Editing a small binder for a plant PDS5 protein

The target was sister chromatid cohesion protein PDS5 homolog A from a flowering plant, or possibly just one domain of it. The site was a mostly helical surface with an adjoining loop, mixing oily and charged side chains. The binder was a helical miniprotein of 91 residues. All structures and outcomes here were computed, not measured.

Target sequence: MAQNLEQQLKEVGSKLETPHSSKDALVKLLKQAASCLSELDQSPPASTLESMQPFLNAIVKPELLKHQDRDVKLLVATCICEITRITAPEAPYSDEVLKDIFHLDCGHF

Starting binder: SEELEILIEIIALAVAERKLRKLLKSGMSSEEVIRELARIFPDNPAVRSIVRKLARRAKKDEGRESVPPEIIREIIEQLKDKEKLLRRFLQ

Folding the sequences together gives this model.
Amino acid sequence: MAQNLEQQLKEVGSKLETPHSSKDALVKLLKQAASCLSELDQSPPASTLESMQPFLNAIVKPELLKHQDRDVKLLVATCICEITRITAPEAPYSDEVLKDIFHLDCGHF
Amino acid sequence: SEELEILIEIIALAVAERKLRKLLKSGMSSEEVIRELARIFPDNPAVRSIVRKLARRAKKDEGRESVPPEIIREIIEQLKDKEKLLRRFLQ
Repeated sequence: MAQNLEQQLKEVGSKLETPHSSKDALVKLLKQAASCLSELDQSPPASTLESMQPFLNAIVKPELLKHQDRDVKLLVATCICEITRITAPEAPYSDEVLKDIFHLDCGHF
Repeated sequence: SEELEILIEIIALAVAERKLRKLLKSGMSSEEVIRELARIFPDNPAVRSIVRKLARRAKKDEGRESVPPEIIREIIEQLKDKEKLLRRFLQ
């Protein structure tokens, strides 16, 4: 169960690190990631968090955080929200990355 | 979008709660706590509300510095409410 979710998130993380040919492909990957994350309980084992690190790093890259598409913005925020839940009681990211996350909404006006 | 705003609020509240708990264990002053939250969440309305409540409690408690448990409980309750609201939007 958790091992299957870890494998799916590893695959999504790897695909997120490569250039995408279409918005629809990116949206599909992000929906898959959000679904996998929603199945994870709070405070998973440290080994699970370590295996997820490539995905955790990929989802907050500037290309995704600053993406102009509304659906992509929402899905990225959804993934980060689930990551924040999962990593309790620790903060999920450095303060500098957190500042970038909180400016997702500011770029839309 | 309303959903994006709710998501950002949830993330900010969750991180604020964790920083408040860490600061409680470290003995950091209320002023230092307020400064840290403002540094990370400069324009977040939900966090600004928490900061204002901390400032009022600091005055009432004559500068004693611990984060009141009532504030942390309120954050957790707000998180639960916002998560329920978000699930309705994602149906």

At the start, the binder's first helix lay across the target's Ala77, Cys81, Leu98 and Phe102, while its second helix approached the target's Asp95. Each round edited the best design so far and was compared with it.

Round one changed glutamate 36 to arginine and aspartate 43 to alanine. The binder's predicted hold tightened greatly, and both edits were kept. Glu36 had sat near the target's Asp95, acid against acid, whereas arginine grazed it with the opposite charge. Removing that repulsion probably helped, though the edits were not tested separately. Loop position 43 had no steady contact either way.

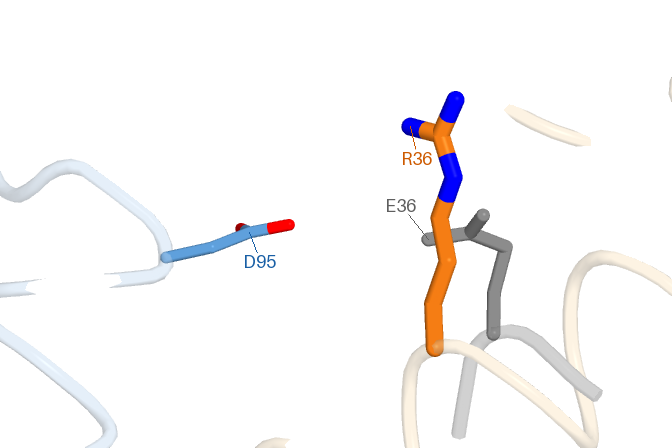
Glutamate 36 to arginine beside the target's Asp95, with the old side chain gray, the new one orange and target residues blue. Only one of the repeated predictions is pictured each time, with dashes for its possible hydrogen bonds; the discussion ignores those that don't recur across predictions.

Round two changed isoleucine 10 to valine, alanine 12 to leucine and arginine 18 to tryptophan. Predicted affinity fell sharply, and the binder could not be placed reliably. The original residues had met the target's Cys81, Phe102 and the loop around Glu90, respectively. The bulkier replacements may not have fitted.

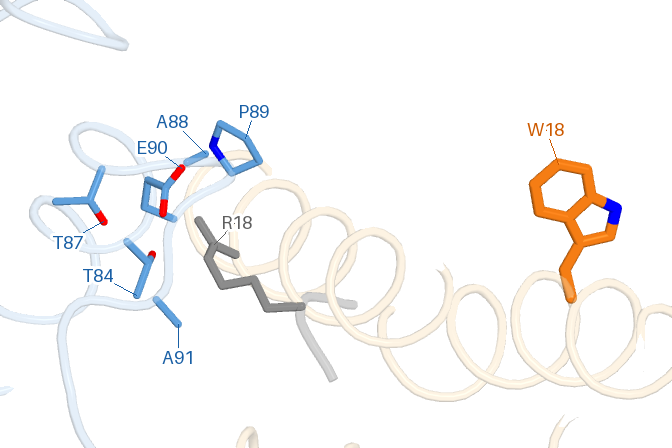
Arginine 18 to tryptophan, overlaid on the earlier pose by the target's Thr84 and Thr87 through Ala91.

Round three, lysine 19 to tyrosine with arginine 87 to glutamine, was expected to bind more weakly. Tyr19 traded a salt bridge to the target's Asp95 for a hydrogen bond. Arg87, in the binder's fourth helix, had hydrogen-bonded to the target's Thr84 and Cys81 backbone, and the shorter glutamine kept neither bond.

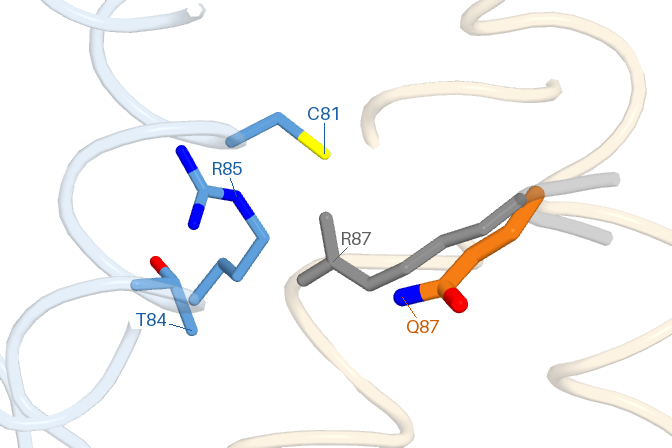
Arginine 87 to glutamine near the target's Cys81, Thr84 and Arg85.

Round four combined isoleucine 11 to valine, arginine 36 to lysine and isoleucine 40 to glutamate. Modelled binding was far inferior, with no dependable pose. Ile11 had nestled against the target's Ile80, Cys81 and Phe102, and valine offered less to pack there. Glu40 put an acid where isoleucine had touched the target's Asp95 and Leu98, a likelier problem than the charge-preserving Lys36.

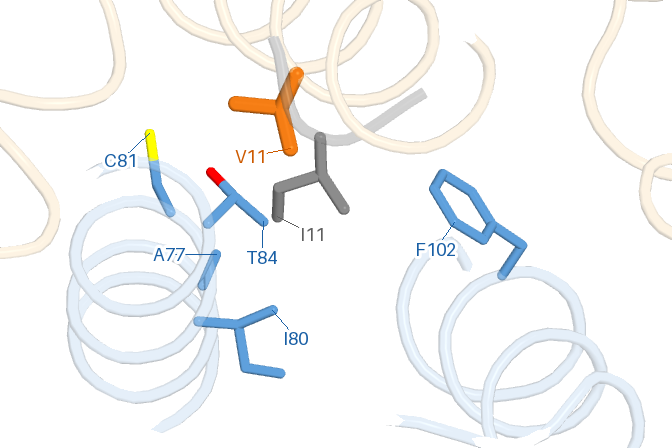
Isoleucine 11 to valine, overlaid on the earlier pose among the target's Ile80, Cys81 and Phe102.

For round five, leucine 7 to arginine, arginine 18 to alanine and asparagine 44 to histidine, predicted affinity improved, and all three were carried forward. Arg7 kept leucine's packing on the target's Ala77, Thr78 and Cys81 and added a hydrogen bond to Thr78: arginine's long stem can pack while its tip bonds. Ala18 gave up hydrogen bonds to the target's backbone but still touched Ala91. The binder's His44 reached the target's Phe109.

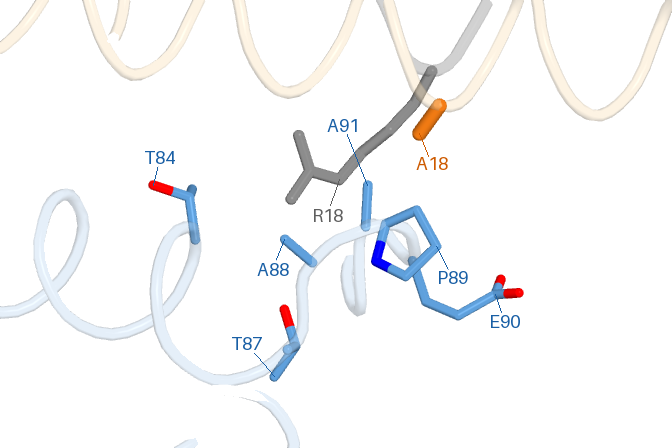
Arginine 18 to alanine beside the target's Thr84 and Thr87 through Ala91.

Round six tried glutamate 5 to phenylalanine, alanine 14 to aspartate and isoleucine 40 to phenylalanine. The model estimated much diminished binding and found no convincing pose. Although Phe5 removed an acid near the target's Asp105, Asp14 put a charge where alanine had rested on the target's Thr84. Phe40 may have been too large for its place against the target's Leu98 and Phe102.

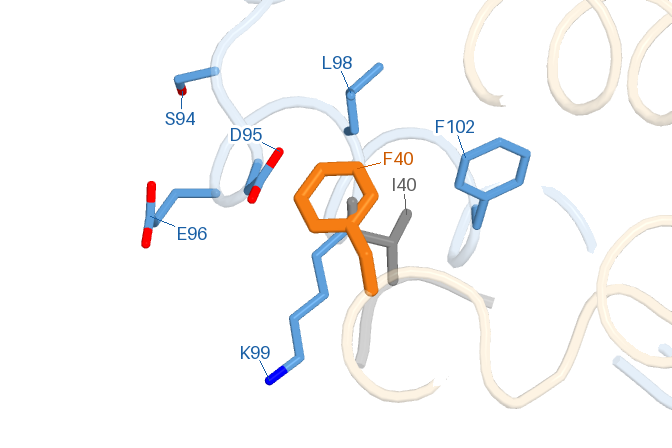
Isoleucine 40 to phenylalanine, overlaid on the earlier pose by the target's Asp95, Leu98 and Phe102.

With round seven's lysine 22 to glutamate, arginine 39 to phenylalanine and lysine 80 to glutamate, the predicted hold tightened, and this became the best design so far. Phe39 replaced a salt bridge to the target's Asp95 with packing across Asp95, Glu96 and Lys99. Even charged residues have carbon stems that a ring can lie on, which may explain the gain. Glu22 only brushed the target's Ala91, and Glu80 made no lasting contact.

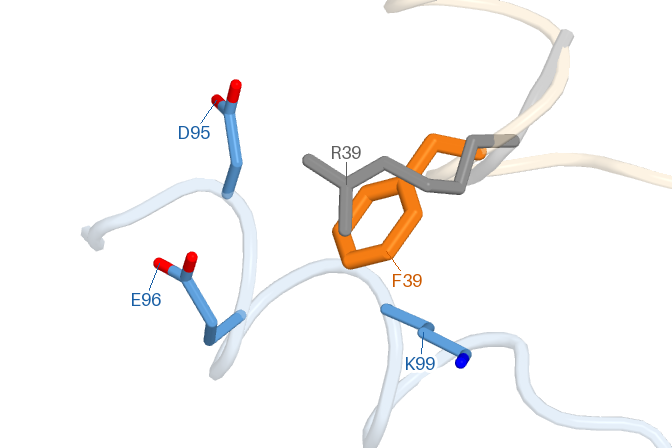
Arginine 39 to phenylalanine against the target's Asp95, Glu96 and Lys99.

Round eight changed isoleucine 8 to methionine, alanine 12 to glycine and lysine 84 to glutamate. Predicted affinity decreased. Met8 still met the target's Phe102 and Phe109, but Gly12, lacking alanine's methyl group, nearly lost touch with Phe102. The binder's position 84 stayed clear of the target, while its Arg87 lost the bond to the target's Cys81.

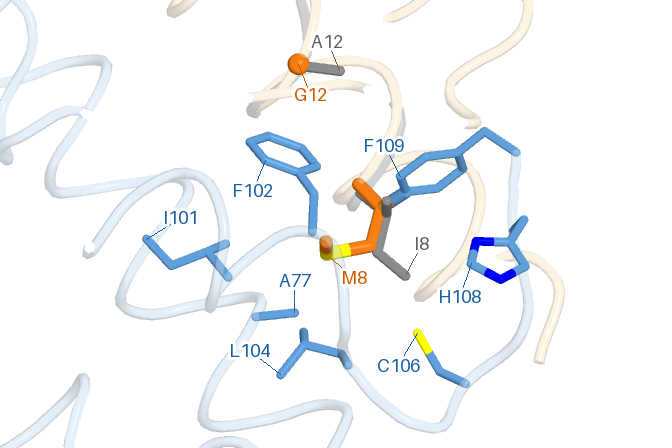
Isoleucine 8 to methionine and alanine 12 to glycine near the target's Phe102 and Phe109.

Round nine, alanine 12 to glycine with arginine 21 to tyrosine and leucine 23 to methionine, was expected to bind on par with the best design so far, and was not adopted. Gly12 again only skimmed the target's Phe102, while Tyr21 settled on the target's Pro89, which arginine had merely grazed. The two may have offset each other. Met23 stayed off the interface.

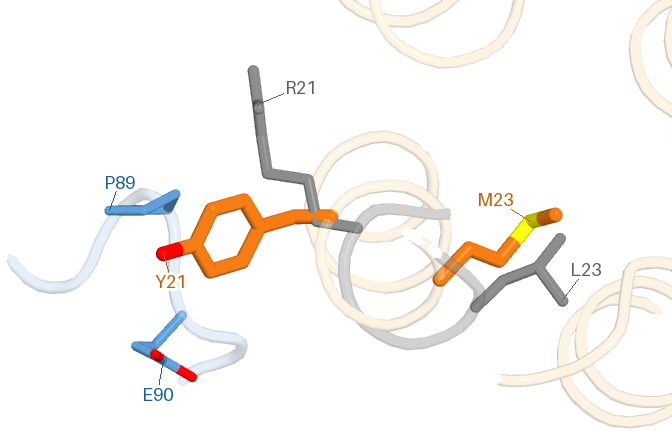
Arginine 21 to tyrosine and leucine 23 to methionine, with the target's Pro89 and Glu90.

Round ten combined glutamate 2 to arginine, isoleucine 8 to methionine and alanine 14 to asparagine. Computed binding was inferior. Position 2 made no steady contact, and Met8 kept the target's Phe102 but exchanged Phe109 for Asp105. Asn14 still touched the target's Thr84, but the binder's Arg87 lost its bond there, perhaps crowded out.

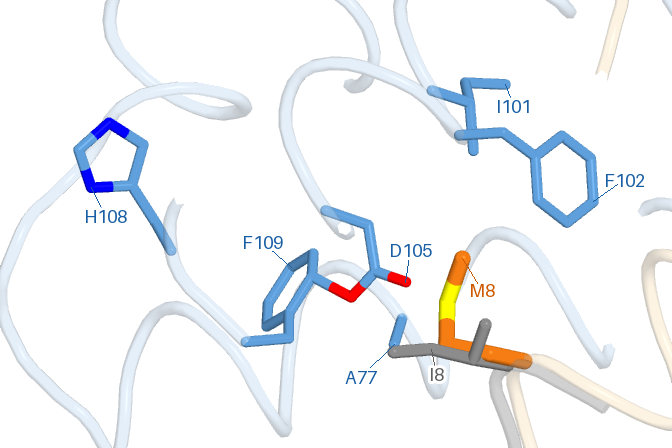
Isoleucine 8 to methionine near the target's Phe102, Asp105 and Phe109.

For round eleven, leucine 4 to tyrosine, alanine 18 to valine and arginine 87 to lysine, predicted affinity was compromised. Tyr4 kept the target's Lys73 and Leu74, added Ala77 and hydrogen-bonded to Asp105, while Val18 added the target's Glu90. Lys87, however, lost all of arginine's contacts. Positive charge alone apparently could not replace arginine's forked, hydrogen-bonding tip.

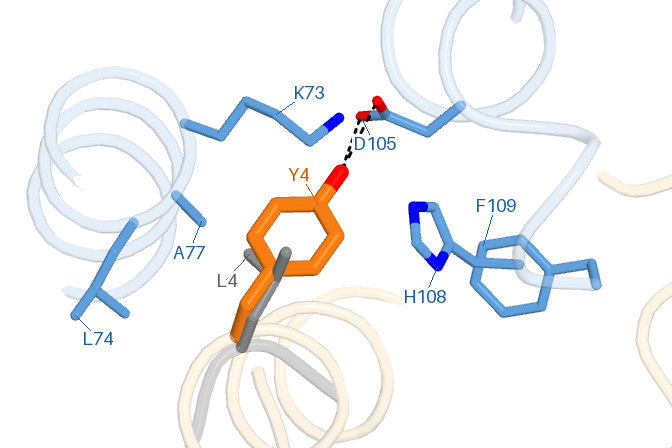
Leucine 4 to tyrosine among the target's Lys73, Leu74, Ala77 and Asp105.

Round twelve paired alanine 12 to glycine with alanine 14 to asparagine, and the model estimated diminished binding. Gly12 drew back from the target's Phe102. Asn14 stayed on the target's Thr84, and the binder's Arg87 lost its bonds to the target's Thr84 and Cys81. The echo of round ten suggested that position 14 had little spare room.

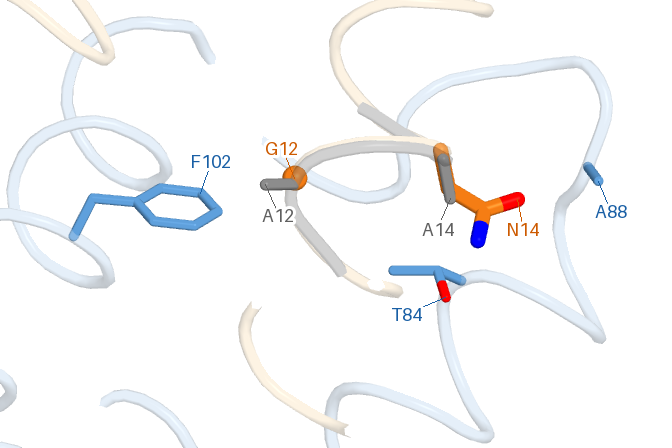
Alanine 14 to asparagine and alanine 12 to glycine, with the target's Thr84, Ala88 and Phe102.

With round thirteen's isoleucine 8 to methionine and leucine 79 to arginine, the predicted hold loosened. Met8 retained the target's Phe102 but lost Phe109, and the binder's Arg87 shed its hydrogen bonds. Position 79 had no steady target contact, so any effect on its neighbors in the fourth helix was presumably indirect.

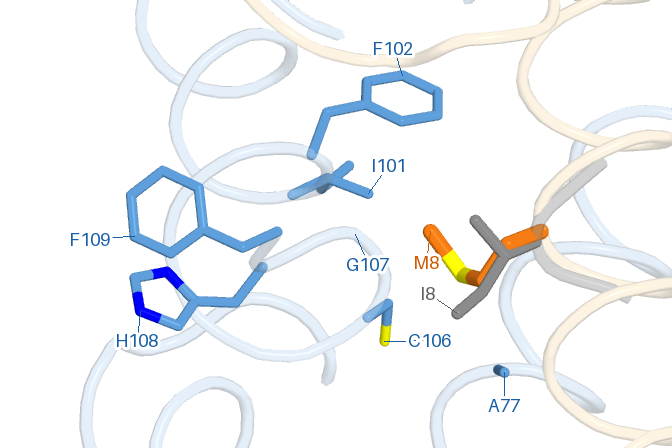
Isoleucine 8 to methionine beside the target's Phe102 and Phe109.

Round fourteen changed alanine 12 to leucine, arginine 36 to leucine and isoleucine 40 to glutamine. Predicted affinity dropped steeply, leaving no trustworthy pose. Arg36 had by then formed a salt bridge to the target's Asp95, which leucine could not make. Gln40 brought a polar group to the target's Leu98 and Phe102, and Leu12 may have crowded that same ring.

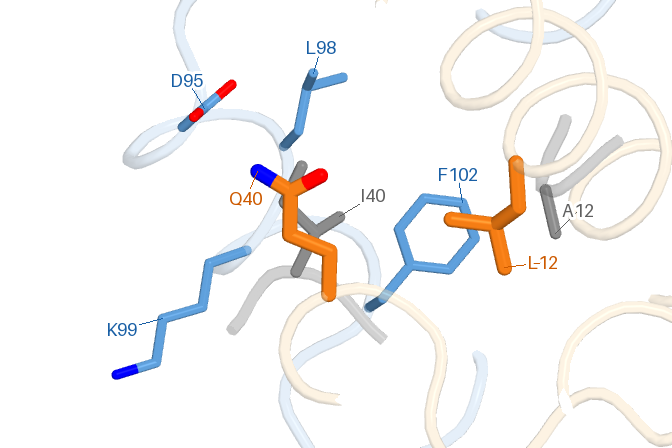
Isoleucine 40 to glutamine and alanine 12 to leucine, overlaid on the earlier pose by the target's Asp95, Leu98 and Phe102.

Round fifteen, arginine 7 to leucine with isoleucine 8 to methionine and phenylalanine 89 to methionine, was expected to bind about equally well, and was not kept. Leu7 gave up the hydrogen bond to the target's Thr78 but regained packing on Cys81. Met8 held the target's Phe102 and Phe109, and Met89 lay off the interface. Neither Arg7's bond nor Ile8 seemed indispensable.

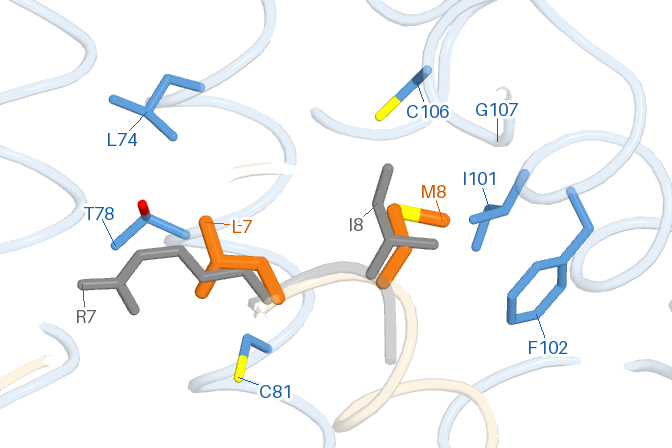
Arginine 7 to leucine and isoleucine 8 to methionine near the target's Thr78, Cys81 and Phe102.

Round sixteen combined isoleucine 11 to valine, lysine 19 to tyrosine and phenylalanine 41 to tyrosine. Modelled binding was far inferior, and the binder sat differently. Val11 left the target's Ile80 and Phe102 for Cys81 and Glu82. Tyr19 moved from the target's Asp95 to Thr84 and Ala88, and Tyr41 from the target's Phe102 to Phe109. Together, these edits apparently unseated the original fit.

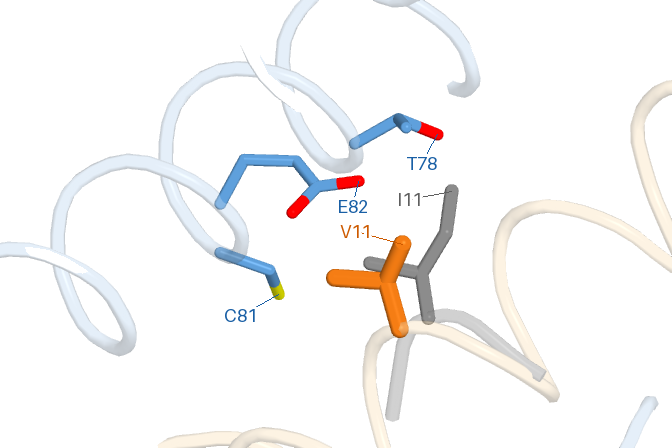
Isoleucine 11 to valine, with the old binder overlaid on the new pose by the target's Thr78, Cys81 and Glu82.

For round seventeen, leucine 4 to arginine, arginine 7 to glutamate and isoleucine 40 to glutamate, predicted affinity was badly compromised, with no reliable placement. Arg4 put positive charge where leucine had packed on the target's Lys73 and Leu74. The glutamates replaced residues that had packed on the target's Ala77 and Leu98, nonpolar spots probably ill suited to acids.

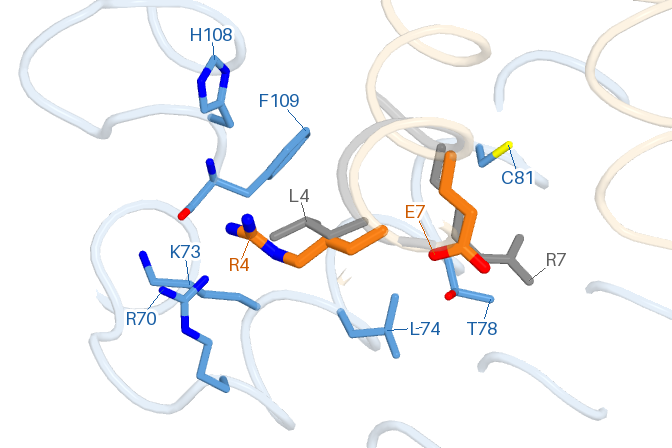
Leucine 4 to arginine and arginine 7 to glutamate, overlaid on the earlier pose by the target's Lys73, Leu74 and Thr78.

Round eighteen paired arginine 7 to proline with lysine 25 to aspartate. The model estimated greatly diminished binding and gave no credible pose. Proline disrupts helices, and here it replaced the residue lying on the target's Ala77 and Thr78. Asp25 also introduced an acid where lysine had brushed the target's Glu90.

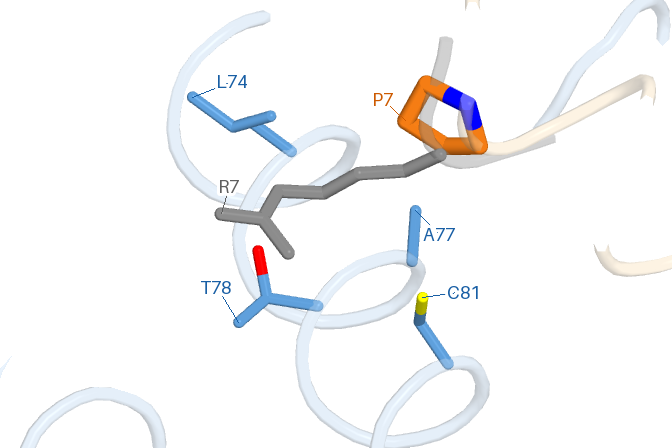
Arginine 7 to proline, overlaid on the earlier pose by the target's Ala77 and Thr78.

With round nineteen's serine 1 to glutamine, arginine 7 to methionine and arginine 87 to aspartate, the predicted hold loosened greatly. Gln1 just reached the target's Arg70. Met7 packed on the target's Leu74, Ala77 and Thr78 without a hydrogen bond. Asp87 lost all of arginine's contacts, probably the heavier cost, since Leu7 had managed without that bond.

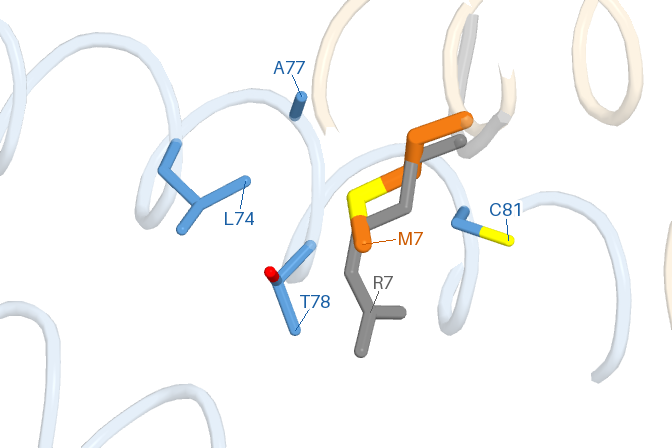
Arginine 7 to methionine among the target's Leu74, Ala77, Thr78 and Cys81.

The best design overall came from round seven and carried the edits of rounds one, five and seven. It was predicted to bind far better than the start, with a confidently modelled interface.

Final binder: SEELEIRIEIIALAVAEAKLRELLKSGMSSEEVIRRLAFIFPAHPAVRSIVRKLARRAKKDEGRESVPPEIIREIIEQLEDKEKLLRRFLQ

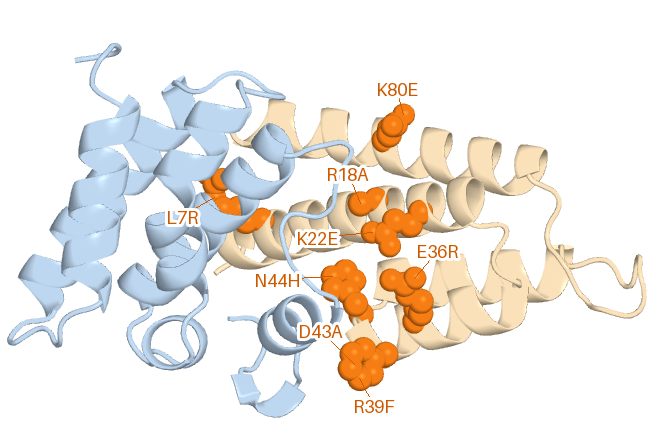
The final complex, with the target pale blue, the binder pale orange and side chains that differ from the start as orange spheres.

Because edits came in groups, the lessons for single positions remained inferences. The predictions favored a nonpolar core: binder Ile11 against the target's Ile80, Cys81 and Phe102, Ile40 against its Leu98 and Phe102, and Ile8 and Phe41 also on that ring. They favored alanine at binder positions 12, 14 and 18, and arginine or leucine at 7, over the target's Ala77 and Thr78. Around the target's Asp95, they favored the binder's positive Lys19 and Arg36, with Phe39 lying alongside. Binder Arg87, bonded to the target's Cys81 and Thr84, was never replaced without a predicted loss.

The predictions argued against acids near the target's Asp95, polar or aromatic replacements for binder Ile40, shrinking Ile11, enlarging Ala12 or Ala14, and proline in the binder's first helix.